Scientist: This site on the RloB-like protein from Eubacteriales mixes greasy side chains and exposed backbone with lysines and glutamates. How does a helical minibinder satisfy them all?

The target: MAKGSERRFQDKQRGKVRRKRKPVVLLVAEGQNKTEKNYFQHFSTPESKYAVKVVSRGETSPQGMLDALKRECVEEDLSDTEDMAGVILDLDCSQERAKQLRDLLSQEEYKHYKAVASNPCFEVWFVAHFHELRGTYSGSSQVLEDLKHQIPDYDKGRDCYRKLKDHTQEAIERCKAKERQYKDFDWPSVECNPRTDVARLVELLQKSETKSC

The starting binder: HTEEQAREALENFEERIEDLFERTARALARSGGNPAAFRRIIEEFEEELEEIEERFEDMLLFLEIQTSRQ

Computed backbone of the complex, before any changes:
């Protein structure tokens, strides 16, 4: 008989109630990069909606990063329905890298994880804070050159959040405009250049305007 | 895969809502008709409900990262 479908209105046991901690957004960054950690720490304050954790485990391949993410999710005891987990990685204009990522994410073992991808690189998100994303970049070096015109002393190990924070909404809109330009393209892919998922993640992480009524 | 994850998120949302309703009903039963307690309980219910709704929406947005068609 349909035992599982015979729902009772019995009160659920208190002990199964949600944990008291904030939900976690766990992100594995490429290699030993500090850029993403320096940036996202500003979205993990006592007032934030989420506890944002960025870890770097030295992996640079999509598979190595997803395997590291899997281990971190187990160690942190993350829930598939309460917490969010993903890798932050650069496509570097590499067709091979983009294909590897798409193939891996279609596999049963990794299907519950997301990639927050950027093409060519994460700093596309930083550039979007200063101007519209025009043309195409030949690679990450050209993105960094563009960024250094805006932040002359930019360094991957230095926290530049103070120079970004007042422009974040403009950056989100600029990244969304690029997404609309590429609406008929597959993603992740090298044909989307430049493009970044970071704007969507940041928009999600921002404090919402609380309705007073 | 994304559809399965969205279904799981919806089920979790429903569980959170049920839990909130149960806790609120208990708090109201214990309030003994005290108007200040009643007002506080309703305000907390409204705040928690909004939080639960926001987390569900955020989860759906997260699941849509890298959807190939927009």
């Amino acid at each position: 008989m349909a035992k599982g479908s015979e729902r009772r209105f019995q009160d659920k046991q208190r002990g199964k109630v949600r944990r008291k901690r904030k939900p976690v957004v766990l992100l594995v960054a490429e290699g030993q990069n500090k850029t993403e950690k320096n940036y996202f720490q500003h979205f993990s304050t006592p007032e934030s909606k989420y506890a944002v954790k960025v870890v770097s485990r030295g992996e640079t391949s999509p598979q190595g990063m997803l395997d590291a993410l899997k281990r971190e999710c187990v160690e942190e005891d993350l829930s598939d329905t309460e917490d969010m987990a993903g890798v932050i990685l650069d496509l570097d204009c590499s067709q091979e890298r983009a294909k590897q990522l798409r193939d891996l994410l279609s596999q049963e073992e990794y299907k519950h994880y997301k990639a927050v991808a950027s093409n060519p690189c994460f700093e596309v998100w930083f550039v979007a804070h200063f101007h519209e994303l025009r043309g195409t970049y030949s690679g990450s070096s050209q993105v960094l050159e563009d960024l250094k015109h805006q932040i002359p002393d930019y360094d991957k190990g230095r926290d530049c959040y103070r120079k970004l924070k007042d422009h974040t909404q403009e950056a989100i809109e600029r990244c969304k405009a690029k997404e609309r330009q590429y609406k008929d393209f597959d993603w992740p892919s090298v044909e989307c250049n430049p493009r970044t998922d970071v704007a969507r993640l940041v928009e999600l992480l921002q404090k919402s305007e609380t309705k007073s009524c | 895969h994304t559809e399965e994850q969205a279904r799981e998120a919806l089920e979790n949302f429903e569980e959170r809502i049920e839990d909130l309703f149960e806790r609120t009903a208990r708090a109201l039963a214990r309030s003994g008709g005290n108007p200040a307690a009643f007002r506080r309980i309703i305000e907390e219910f409204e705040e928690e409900l909004e939080e639960i709704e926001e987390r569900f929406e955020d989860m759906l947005l997260f699941l849509e990262i890298q959807t190939s068609r927009q």

Colleague: Every structure and binding effect here is computed, not measured. Each round modifies the reference, the best design so far. Replaced residues are the binder's, and the partners they touch are the target's.

Scientist: What about histidine in place of Arg55, tryptophan in place of Phe62 and asparagine in place of Arg69?

Colleague: Arg55 touches Pro23, Phe62 lies against Met84, Ala85, Lys114 and Leu204, and Arg69 grazes Lys183. The modelled interface improves, making this the reference. Trp62 trades Leu204 for Gly86, Val116 and Leu201, while His55 adds Tyr50 and a hydrogen bond to Glu82's backbone. The larger indole plausibly fills the site better, though no replacement is isolated.

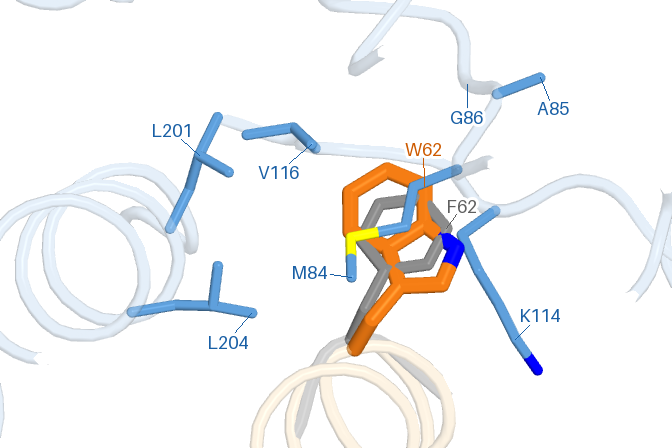
Tryptophan (orange) in place of Phe62 (gray), with target Met84, Val116 and Leu201 (blue). Throughout, dashed lines are the polar contacts of just the one model drawn; a bond that most other predictions lack is treated as absent in the text.

Scientist: Histidine in place of Glu15, lysine in place of Glu51 and isoleucine in place of Leu61?

Colleague: Glu15 has no regular partner, Glu51 brushes Lys211, and Leu61 skims Leu204 and Lys207. Predicted affinity is about level, so the reference stays. Ile61 meets Arg200 and Leu204, but contacts lost elsewhere may offset that.

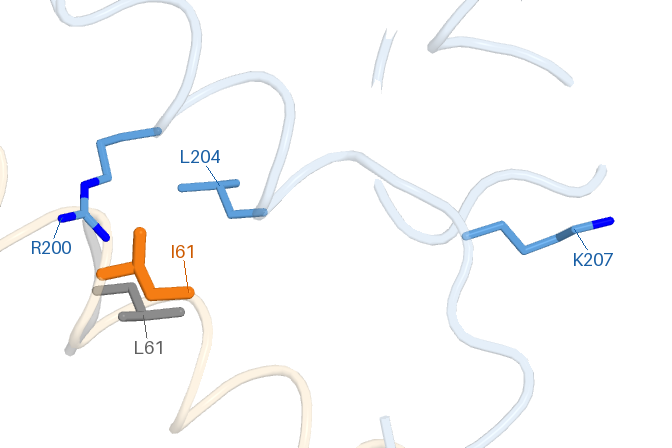
Isoleucine in place of Leu61, with target Arg200 and Leu204.

Scientist: Methionine in place of Glu50, arginine in place of His55, glutamate in place of Asp58 and serine in place of Gln66?

Colleague: Glu50 grazes Lys211, while His55, Asp58 and Gln66 hydrogen-bond to Glu82, Tyr50 and Ala115 respectively. The modelled interface holds steady, as does the reference. The new residues preserve those bonds, which may explain the tolerance.

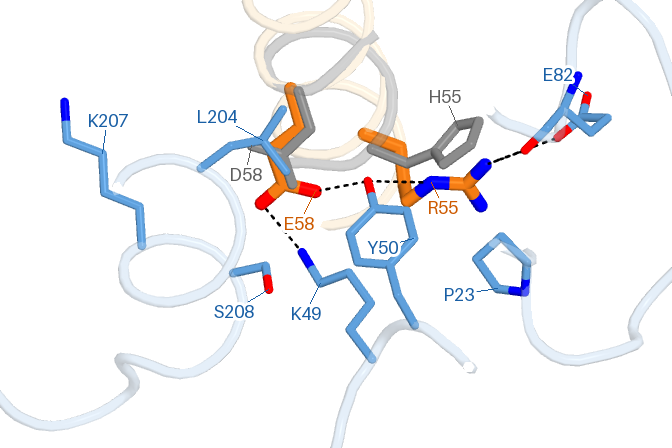
Glutamate in place of Asp58 and arginine in place of His55, with target Lys49, Tyr50 and Glu82.

Scientist: Leucine in place of Glu15, alanine in place of Glu54 and glutamine in place of Asn69?

Colleague: Glu15 is free, Glu54 forms a salt bridge with Lys49, and Asn69 brushes the Trp187 loop. Predicted affinity hardly moves, and nothing is kept. Gln69 bonds to Trp187's backbone, so the lost bridge may be either compensated or dispensable.

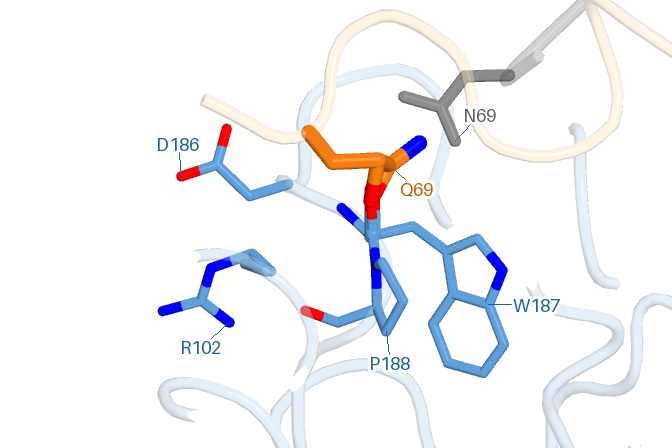
Glutamine in place of Asn69 near target Trp187, with the old binder overlaid on the new pose.

Scientist: Lysine in place of Glu11, phenylalanine in place of both Glu54 and Leu61, and threonine in place of Gln70?

Colleague: Glu54 pairs with Lys49, Leu61 skims Leu204, and the others lack partners. The modelled interface deteriorates sharply. No reliable arrangement emerges, so contacts cannot explain why.

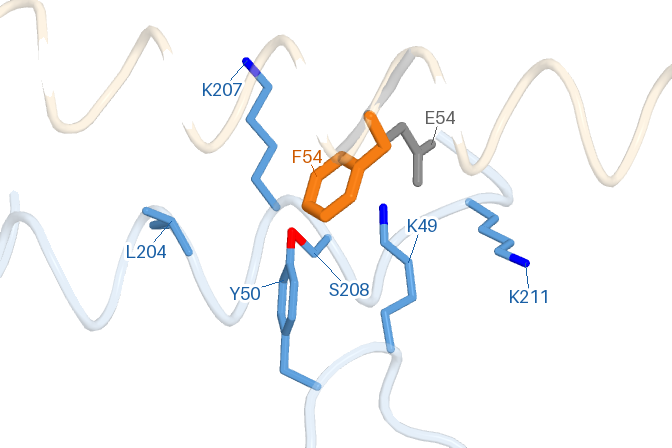
Phenylalanine in place of Glu54, overlaid on the earlier pose near target Lys49 and Ser208.

Scientist: Leucine in place of Gln5 and isoleucine in place of Leu63?

Colleague: Gln5 touches His112 and hydrogen-bonds to Lys111 and Lys114; Leu63 rests on Lys114. Predicted affinity is higher, and both replacements enter the reference. Leu5 retains His112, Ile63 keeps the backbone bond to Lys114, and binder Glu4 settles against Lys111. A nonpolar neighbor may suit His112, but either replacement could be responsible.

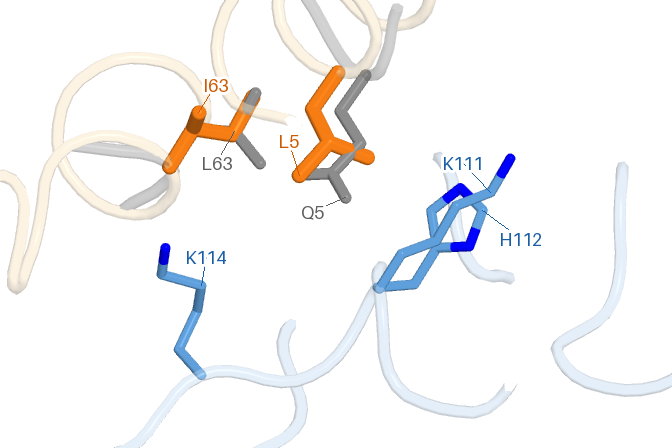
Leucine in place of Gln5 and isoleucine in place of Leu63, with target His112 and Lys114.

Scientist: Asparagine in place of Thr2 and histidine in place of Asn12?

Colleague: Thr2 is free, and Asn12 hydrogen-bonds to Thr81 and Glu82. With predicted affinity similar, the reference stands. Asn2 reaches Lys114, while His12 gives up the Thr81 bond and leans on Glu82, apparently an even trade.

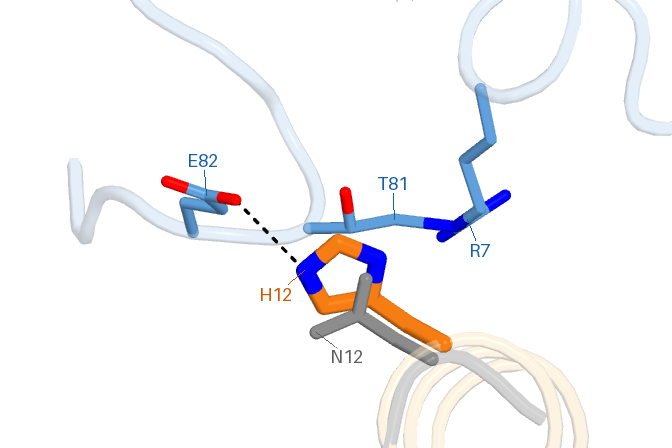
Histidine in place of Asn12, with target Thr81 and Glu82.

Scientist: Glutamate in place of Ala37 and aspartate in place of Glu44?

Colleague: Neither engages the target. The modelled interface is essentially unchanged, probably because the new residues do not either. Neither is kept.

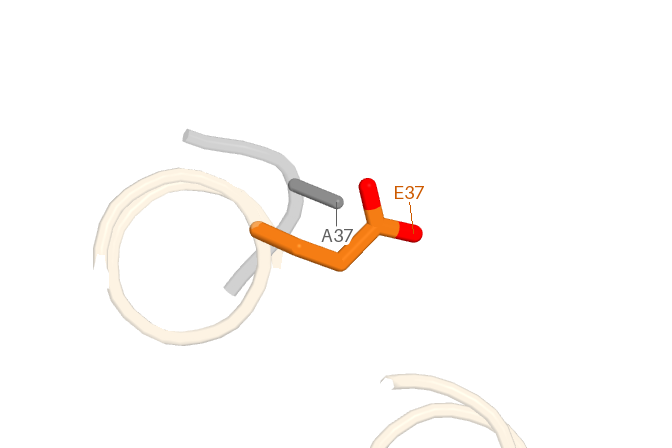
Glutamate in place of Ala37, with no target residue nearby.

Scientist: Valine in place of Glu18 and leucine in place of Glu54?

Colleague: Glu18 has no lasting partner; Glu54 holds Lys49 and Ser208. This round, predicted affinity is lower. Leu54 loses those polar bonds, but alanine was tolerated there, so valine's poor fit to helices may contribute.

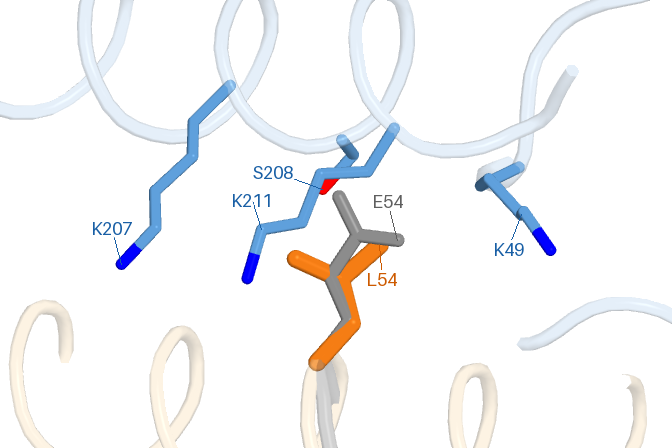
Leucine in place of Glu54, with target Lys49 and Ser208.

Scientist: Leucine in place of Arg16 and glutamine in place of Glu18?

Colleague: Arg16 forms a salt bridge with Glu82, and Glu18 is free. The modelled interface deteriorates. Leu16 only grazes Glu82, so the missing charge pair is the likely cost.

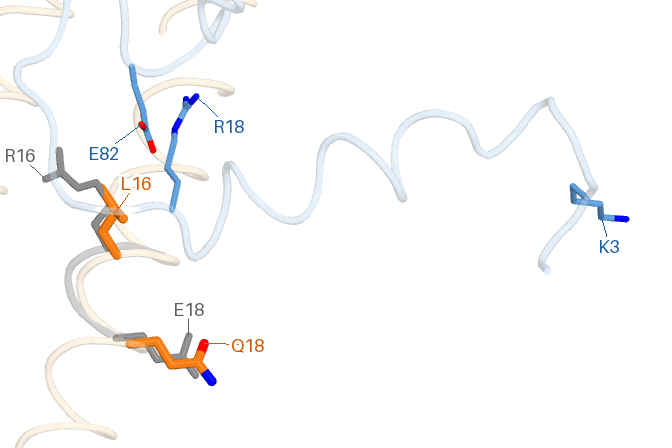
Leucine in place of Arg16 and glutamine in place of Glu18, with target Lys3, Arg18 and Glu82.

Scientist: Histidine in place of Asn12, aspartate in place of Glu44 and asparagine in place of Ser68?

Colleague: Asn12 holds Thr81 and Glu82, Glu44 is free, and Ser68 brushes Arg195. Predicted affinity is comparable, leaving the reference alone. Asn68 bonds to Phe185's backbone and Arg195, perhaps merely replacing bonds to water.

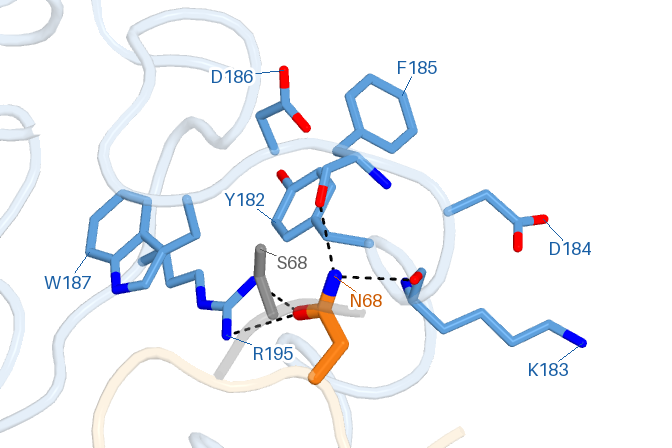
Asparagine in place of Ser68, with target Phe185 and Arg195.

Scientist: Aspartate in place of Glu47 and tyrosine in place of His55?

Colleague: Glu47 lacks a partner; His55 nestles among Pro23, Tyr50 and Glu82. Predicted affinity is much lower. Tyr55 keeps those partners, and although binder Asn12 stops resting on Thr81, the contacts hardly explain so large a drop.

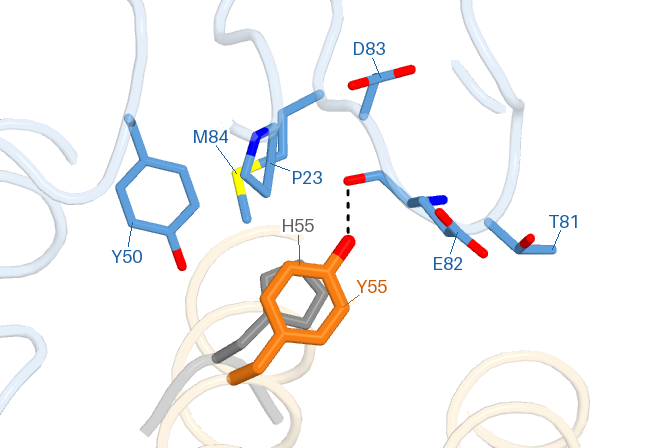
Tyrosine in place of His55, with target Pro23, Tyr50 and Glu82.

Scientist: Phenylalanine in place of His1, serine in place of Leu5, tyrosine in place of Glu54 and glutamate in place of Ile63?

Colleague: His1 touches Ser106 and Lys111, Leu5 meets His112, Glu54 holds Lys49 and Ser208, and Ile63's backbone bonds to Lys114. The modelled interface deteriorates greatly. The binder shifts, and Phe1 and Ser5 disengage, probably costing more than Glu63's new bridge to Lys114 repays.

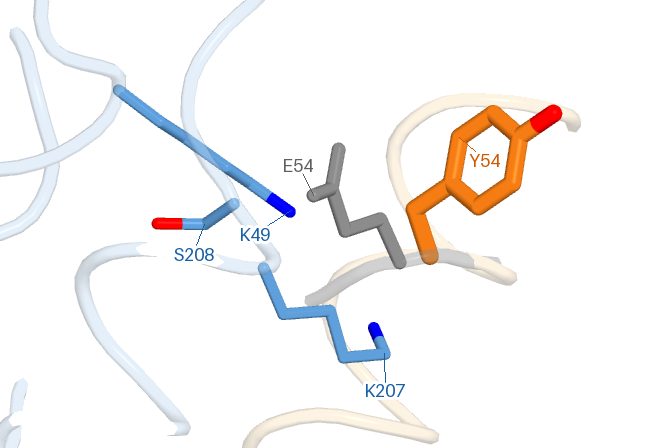
Tyrosine in place of Glu54, with target Lys49 and Lys207.

Scientist: Alanine in place of Glu54, methionine in place of Asp58 and serine in place of Asn69?

Colleague: Both acids pair with Lys49, Asp58 also hydrogen-bonds to Tyr50, and Asn69 skims Lys183 and Phe185. Lower predicted affinity follows. Met58 lies against Tyr50, Met84 and Leu204 without the polar bonds. Removing both acidic partners of Lys49 may be the problem.

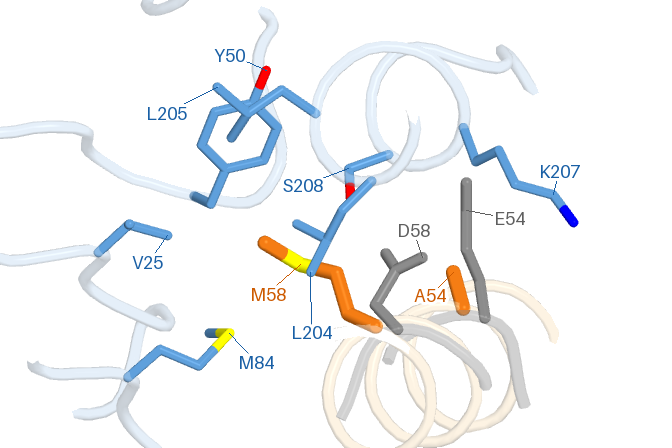
Methionine in place of Asp58 and alanine in place of Glu54, with target Tyr50, Met84 and Leu204.

Scientist: Glutamine in place of Glu15, and proline in place of both Arg16 and Glu54?

Colleague: Glu15 brushes the target's amino terminus, Arg16 pairs with Glu82, and Glu54 with Lys49. Predicted affinity is far lower, with no dependable placement of the binder. Proline lacks a backbone amide hydrogen and probably disrupts both helices.

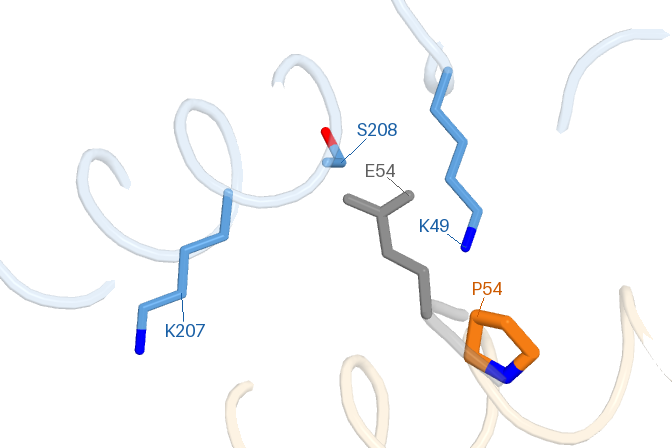
Proline in place of Glu54, with target Lys49 and Ser208.

Scientist: Aspartate in place of Glu14, leucine in place of both Arg16 and Ile63, and phenylalanine in place of Trp62?

Colleague: Glu14 is free, Arg16 pairs with Glu82, Ile63 bonds to Lys114, and Trp62 covers the target's strands. The modelled interface deteriorates markedly. Phe62 misses Gly86, Val116 and Leu201, and the Glu82 bridge disappears; both losses probably matter.

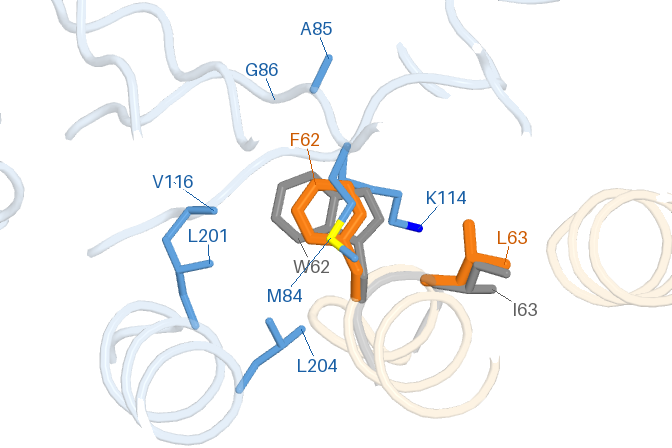
Phenylalanine in place of Trp62 and leucine in place of Ile63, with target Met84, Lys114 and Val116.

Scientist: Histidine in place of Asn12, glutamate in place of Arg23, isoleucine in place of Glu54 and aspartate in place of Thr67?

Colleague: Asn12 holds Thr81 and Glu82, Glu54 holds Lys49 and Ser208, and the others are free. The modelled interface improves, giving a new reference. Ile54 loses the polar bonds and Asp67 grazes Arg195, while the binder shifts, bringing its Ile65 against Lys114 and its Gln70 to Arg200. That repositioning may help, but no single replacement earns the credit.

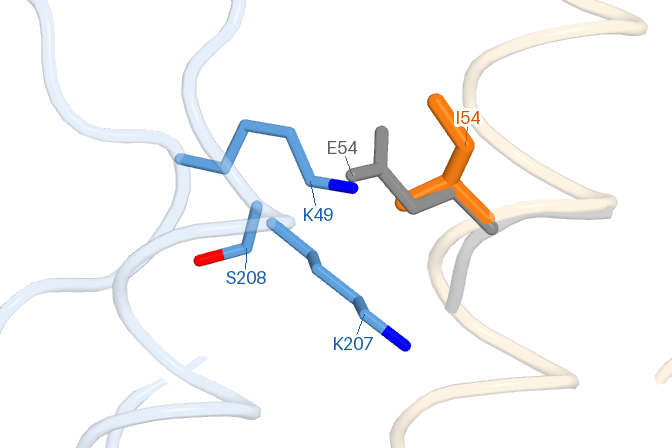
Isoleucine in place of Glu54, with target Lys49 and Ser208.

Scientist: Which design is best overall?

Colleague: That one, with predicted affinity far above the start: HTEELAREALEHFEERIEDLFEETARALARSGGNPAAFRRIIEEFEEELEEIEIHFEDMLLWIEIQDSNQ

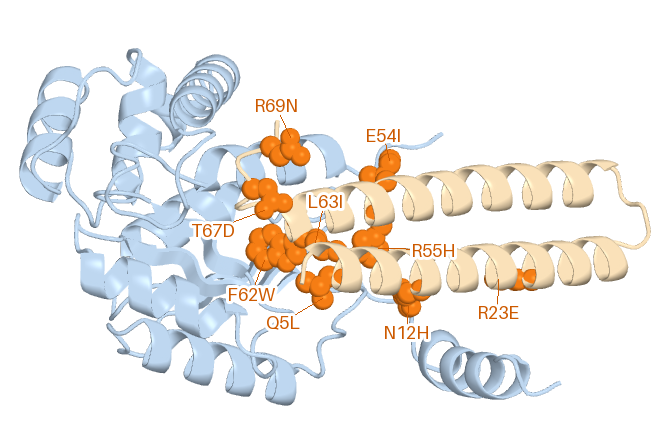
The final complex, target pale blue and binder pale orange, with side chains differing from the start as orange spheres.

Scientist: So what does this target want?

Colleague: The predictions favor a large aromatic at binder position 62, with tryptophan reaching target Val116 and Leu201. Around it, they favor an acid at 58 for target Lys49 and Tyr50, plus arginine at 16 and histidine or arginine at 55 for target Glu82. Binder Leu5 covers target His112, while positions 63 and 66 hydrogen-bond to the target's Lys114–Ala115 strand. Position 54 can lose its charge in some combinations, and extra bonds from the tail do not guarantee a gain. The predictions discourage helical prolines, tyrosine at 55 and stripping the charge from 16 or 58, although each appears only alongside other replacements.